Interviewer: The target is glutathione S-transferase A5: MVEIDGMKLVQTRAILNYIASKYNLYGKDIKERALIDMYTEGIVDLTEMVSLLITCQPEERDAKTALVKEKIQNRYFPAFEKVLKSHGQDYLVGNKLSRADIHLVELLYYVAA

The starting minibinder is: MFYKYLYKAFKKIRKIFKEMMKNGDLSLDDFDEDEYDKALESFAKLVEELDDDDDDDDDELFAAAATLAKIIFSHLKKNQ

Predicted structure:
């Protein structure tokens, strides 16, 4: 549970969405919002699969975590690096932090040892 | 390099959290700003050290980035 602006919030998605709204991390227009949503949904799909690993047997969990790490390092990160190189900006969309960037780094929490 | 982007993202997230906590807009019990700042500095040094001829030493960079994510997001993941 996190207290934010006098509210007690649970579930990371709700907390991050509130921060994104407060700090305007949804993009400046409809085009940026669509790109941010597209990247975020792809990242969140993976995060949801990883978050279920706590229900697996310990040995099955280790193997699945290793496969997820491999997928992140060899598919997701190169794909996002290609995006960054395509426009030369500092962040995935709009040259400022967006919720897409936050969800990308949050993914790493789930694969931390 | 992708890990330089990650460093910029972590740094910006830290700035947002710090501003929110300073203003009283966010309360994170047990959040150790010094621990996060030290981890961020260590990550920055590692990124600079490994941005040269290291073919695929991404495992060390990945592990460091994951540790940093653990520090910043564990307070959001607690039920309390």
């Amino acid at each position: 549970m996190v207290e934010i602006d006098g509210m007690k919030l649970v579930q990371t998605r709700a907390i991050l969405n509130y921060i994104a709204s407060k700090y305007n991390l949804y993009g400046k227009d409809i085009k940026e919002r669509a790109l941010i949503d597209m990247y975020t949904e792809g990242i969140v799909d993976l995060t949801e699969m990883v978050s279920l690993l706590i229900t697996c047997q310990p040995e099955e969990r280790d193997a699945k975590t290793a496969l997820v790490k491999e997928k992140i390092q060899n598919r997701y990160f190169p794909a996002f690096e290609k995006v960054l190189k395509s426009h030369g900006q500092d962040y995935l969309v709009g040259n400022k932090l967006s919720r897409a960037d936050i969800h990308l780094v949050e993914l790493l929490y789930y694969v931390a040892a | 390099m992708f890990y330089k982007y990650l460093y910029k993202a972590f740094k910006k997230i830290r700035k947002i959290f710090k501003e929110m906590m300073k203003n009283g807009d966010l309360s994170l019990d047990d959040f150790d700003e010094d621990e996060y700042d030290k981890a961020l500095e260590s990550f920055a040094k590692l990124v600079e050290e490994l941005d040269d001829d290291d073919d695929d030493d991404d495992d060390e960079l990945f592990a460091a980035a994951a540790t940093l994510a653990k520090i910043i997001f564990s307070h959001l993941k607690k039920n309390q």

Designer: Every structure and outcome here is computed rather than measured.

Interviewer: Is binding impaired by changing the binder's I to V at position 13, E to Q at 19 and K to N at 77?

Designer: No, it's predicted to be preserved, and the starting design remains the parent sequence. Binder N77 keeps a hydrogen bond to target T12 but loses the salt bridge to E106, suggesting that bridge is dispensable.

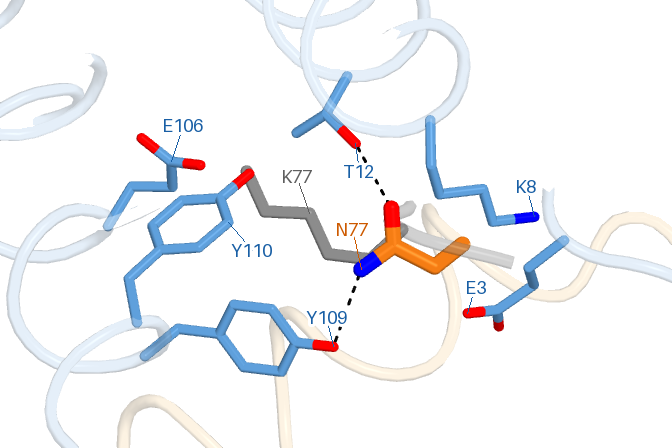
K to N at position 77 near target T12, E106 and Y110, with the old side chain gray, the new orange and target residues blue. The close-ups each come from a single predicted structure, whose polar contacts are dashed; the text counts only contacts that most of the models share.

Interviewer: Will A to V at position 9, I to M at 72 and S to T at 74 let the binder engage the target more strongly?

Designer: Yes, more strongly in the prediction, so this becomes the parent sequence. In the binder's first helix, V9 packs against target Y91, D101 and V105, where alanine made only glancing contacts. The other substitutions make little contact, so better filling by valine is plausible, though not isolated.

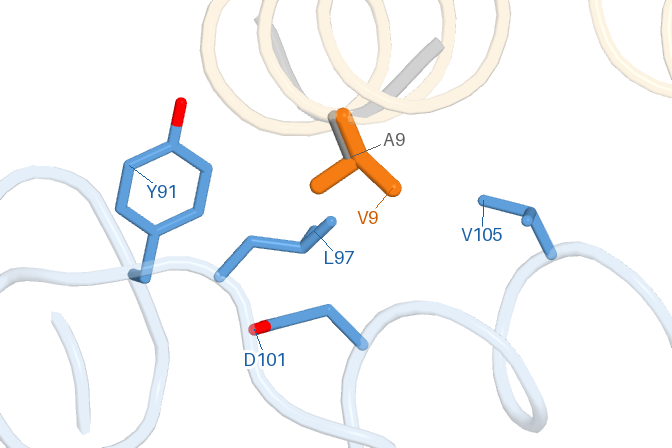
A to V at position 9, with target Y91, L97, D101 and V105.

Interviewer: Would F to K at position 10, E to D at 19, L to I at 26 and A to V at 69 be worth keeping?

Designer: No, predicted binding declines sharply. No reliable bound arrangement emerges, so contacts can't explain it. Lysine may bury a charge against target V105, or valine may crowd target L108 and Y109.

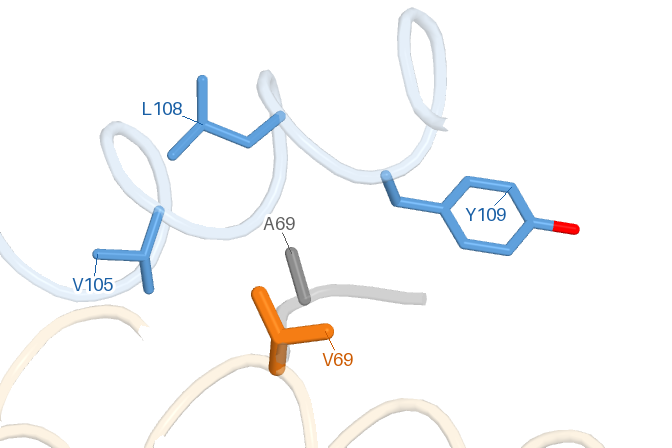
A to V at position 69, overlaid on the earlier pose, with target V105, L108 and Y109.

Interviewer: Relative to the parent sequence, would M to S at position 1, K to R at 8, K to E at 12 and E to D at 19 be expected to raise or lower binding?

Designer: Raise it, most likely, and all four carry forward. Binder R8 trades a salt bridge with target D90 for a hydrogen bond to its backbone. Both R8 and E12 now lean on target Y91, while binder D19 hydrogen-bonds to target Y23. No substitution can take sole credit.

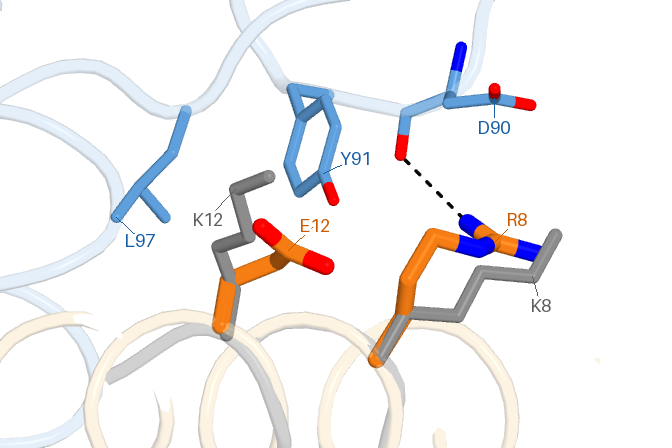
K to R at position 8 and K to E at 12, with target D90, Y91 and L97.

Interviewer: Is binding impaired by F to L at position 17, F to M at 62 and F to M at 73?

Designer: Yes, severely, by prediction. In the binder's third helix, M62 loses target K69, I72, L108 and V111, and M73 loses target L16, I102 and V105. Flexible methionines apparently can't cover these largely hydrophobic patches as the rings do.

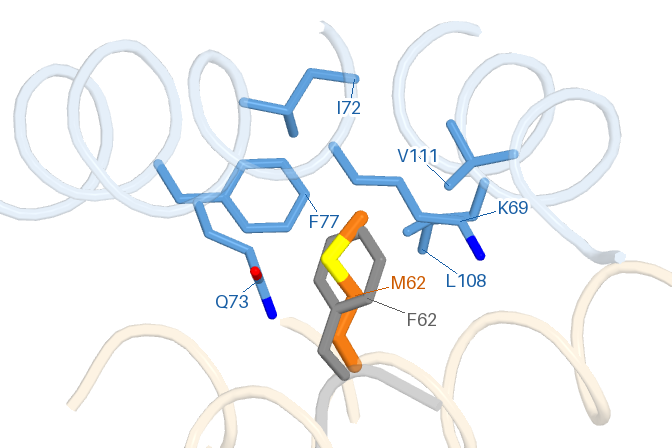
F to M at position 62, with target I72, F77, L108 and V111.

Interviewer: Will F to M at position 2, L to F at 26 and D to N at 52 strengthen engagement?

Designer: No, modelled binding is about as strong, so the parent sequence stays. Binder M2 retains target F77, F80 and E81, F26 still covers target V2 and I4, and N52 makes no lasting contact. Positions 2 and 26 seem to accept other hydrophobic residues.

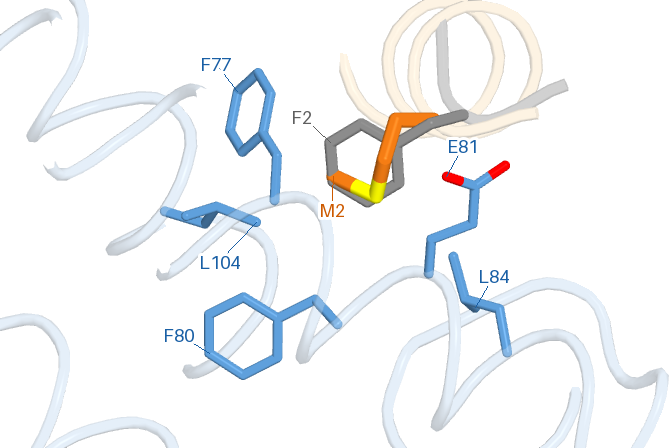
F to M at position 2, with target F77, F80, E81 and L84.

Interviewer: If Y to D at position 3, A to S at 66 and L to F at 76 were adopted, would they be worth keeping?

Designer: No, computed binding declines steeply. Binder D3 abandons target F77, and S66 only grazes target A112. Binder F76 keeps leucine's packing partners but not its backbone hydrogen bond to target T12. Lost hydrophobic coverage may contribute.

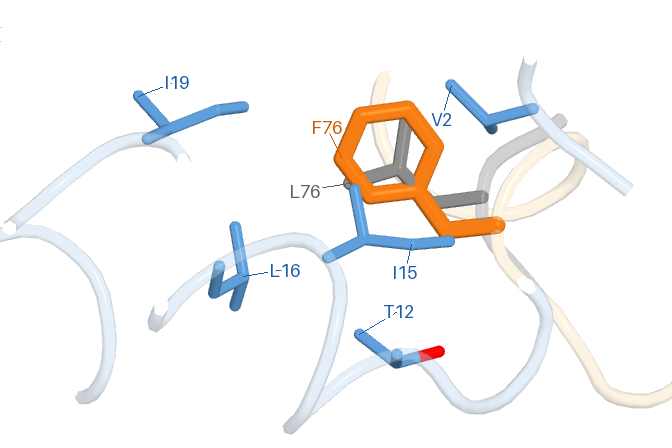
L to F at position 76, with target V2, T12, I15 and L16.

Interviewer: Would D to V at position 19, F to W at 62 and L to Y at 76 be expected to raise or lower binding?

Designer: Lower it, most likely. Binder W62 keeps phenylalanine's partners, but Y76 leaves target T12, I15 and L16 for V2, and binder V19 loses the hydrogen bond to target Y23. The displacement at 76 is a plausible cause.

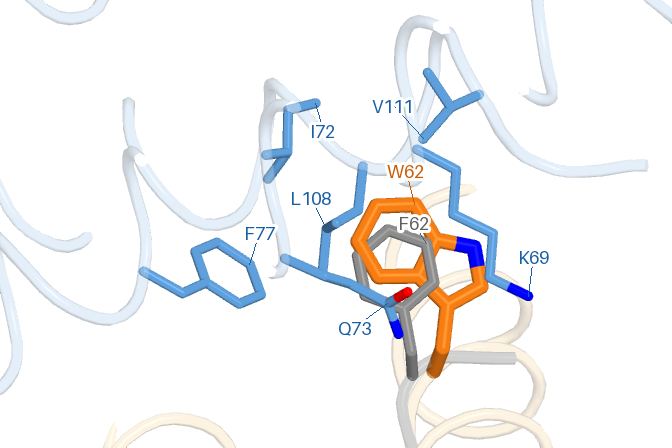
F to W at position 62, with target I72, F77, L108 and V111.

Interviewer: Is binding impaired by Y to L at position 5, F to S at 62 and Q to K at 80?

Designer: Yes, the predicted loss is large. Binder L5 has no hydroxyl to offer target D101, little S62 leaves phenylalanine's broad patch, and K80 releases target Q11 and T12. Those losses probably add up.

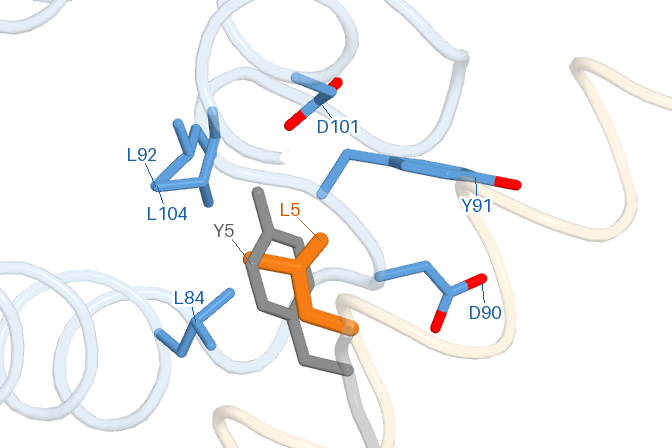
Y to L at position 5, with target L84, Y91, D101 and L104.

Interviewer: Will Y to L at position 5, I to V at 13 and K to L at 77 make the binder engage more strongly?

Designer: No, less strongly, as modelled. Binder L5 again loses target D101 and L104. An earlier variant tolerated both valine at 13 and losing the salt bridge at 77, so suspicion falls on the missing tyrosine.

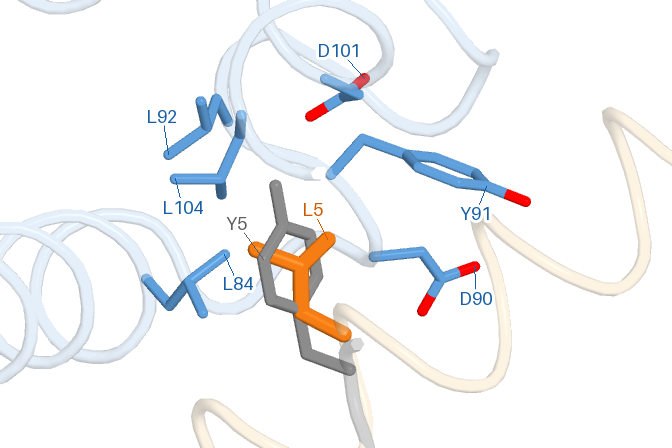
Y to L at position 5, with target Y91, L92, D101 and L104.

Interviewer: Would Y to F at position 3, R to M at 8 and A to E at 69 be worth keeping?

Designer: No, predicted binding declines. Binder F3 slips off target F77, and M8 loses the hydrogen bond to target D90. Binder E69 puts a charge against target L108 and Y109, where shedding water may be costly.

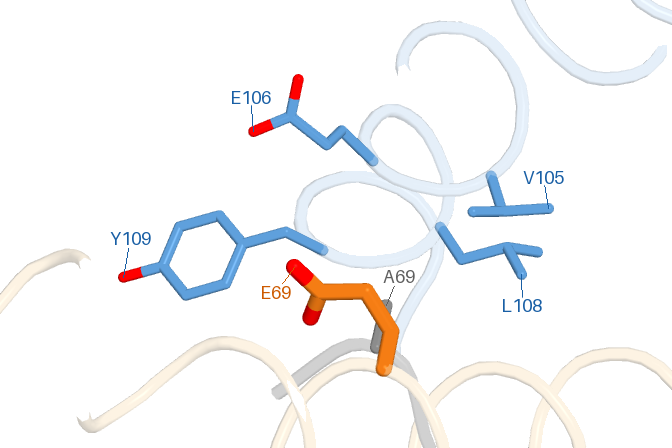
A to E at position 69, with target E106, L108 and Y109.

Interviewer: Would you expect S to N at position 1, E to D at 12, D to N at 19 and A to L at 66 to raise or lower binding?

Designer: Lower it, the prediction says. Binder L66 reaches target L108 and V111, while binder F62 loses both. The larger side chain seems to compete with its neighbour for the same surface.

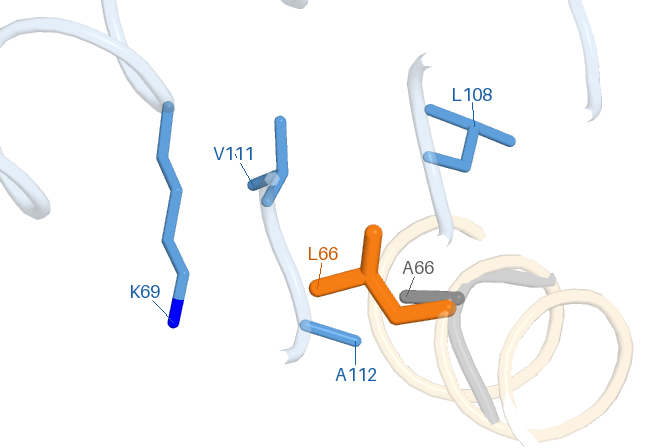
A to L at position 66, with target L108, V111 and A112.

Interviewer: Is binding impaired by A to L at position 66, K to M at 70 and L to D at 76?

Designer: Yes, it's predicted to be impaired. Binder F62 again cedes target L108 and V111, supporting the crowding idea. Binder M70 also loses target Y109, and charged D76 leaves the hydrophobic target residues I15 and L16.

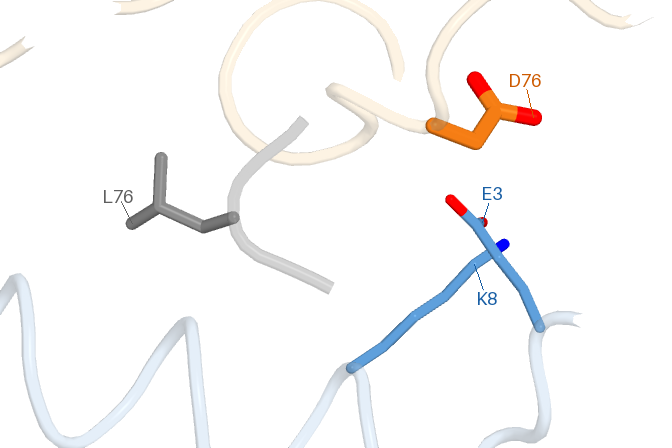
L to D at position 76, with the old binder overlaid on the new pose near target E3 and K8.

Interviewer: Will R to F at position 8, M to R at 20 and L to K at 76 strengthen engagement?

Designer: No, modelled binding is far weaker. Binder R20 leaves target I4, I19, K22 and Y23 for Y18, and binder K76 disengages. Charges probably suit neither nonpolar site. Binder F8 also forfeits the hydrogen bond to target D90.

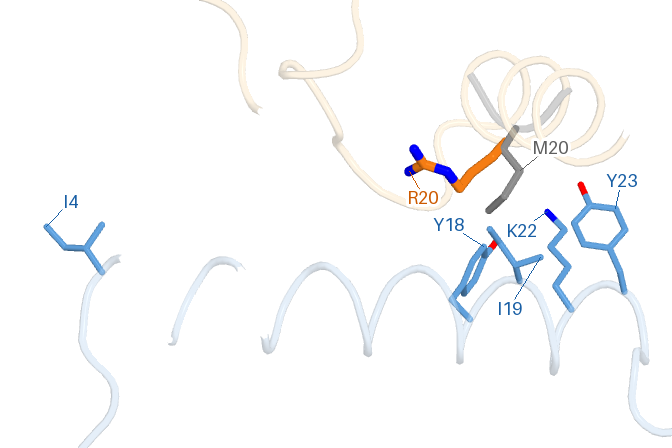
M to R at position 20, with target I4, Y18, I19 and Y23.

Interviewer: Would I to R at position 13, L to Q at 26 and K to L at 70 be worth keeping?

Designer: No, computed binding declines. Binder R13 and L70 keep their partners, but polar Q26 leaves target V2 and I4, and neighbouring binder D25 loses its backbone pairing with target D5. The loop may need a hydrophobic anchor.

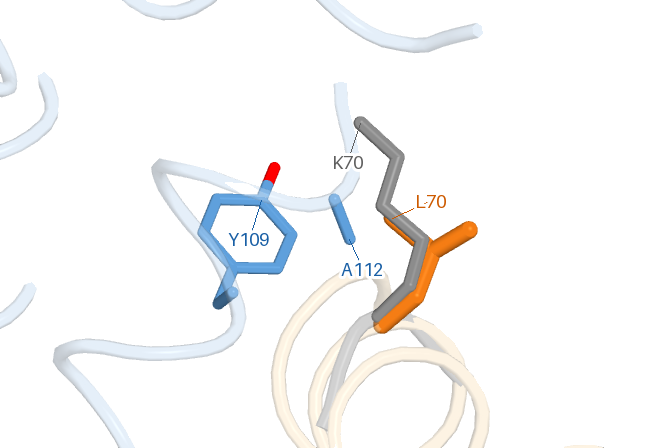
K to L at position 70, with target Y109 and A112.

Interviewer: Would E to V at position 12, D to Y at 19 and D to N at 25 be expected to raise or lower binding?

Designer: Neither; predicted binding barely changes, and the parent sequence stays. Binder N25 replaces repulsion from target D5 with a hydrogen bond, but loses the salt bridge to target K22, perhaps an even trade. Binder Y19 rests against target Y23, and binder V12 retains target L97.

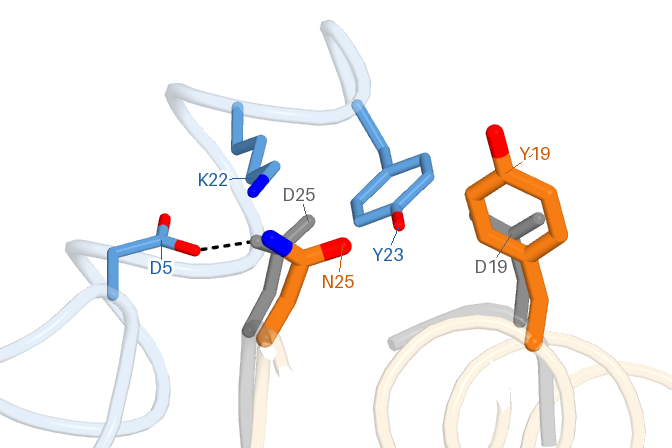
D to N at position 25 and D to Y at 19, with target D5, K22 and Y23.

Interviewer: Which design comes out best?

Designer: The fourth variant, which inherits the second's substitutions, is predicted to bind best: SFYKYLYRVFKEIRKIFKDMMKNGDLSLDDFDEDEYDKALESFAKLVEELDDDDDDDDDELFAAAATLAKIMFTHLKKNQ

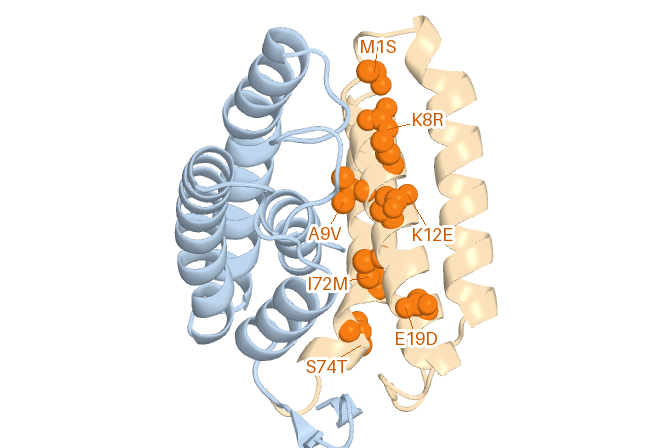
The final complex, with the target pale blue, the binder pale orange and side chains that differ from the start as orange spheres.

Interviewer: What does this target want from a binder?

Designer: Substitutions come in groups, so individual roles are inferred. The predictions favor phenylalanines at binder positions 62 and 73 against the target's hydrophobic helices, and tyrosine at 5 to reach target D101. Valine at 9 and arginine at 8 appear to suit the region around target Y91. Hydrophobic residues are favored at binder positions 20, 26 and 76, with leucine preferred at 76, and so are small alanines at 66 and 69.

Binder positions 2, 12, 19, 25 and 77 look more forgiving. The predictions argue against removing the rings at 5, 62 and 73, crowding binder F62 from position 66, or placing charged or polar side chains on the target's hydrophobic patches.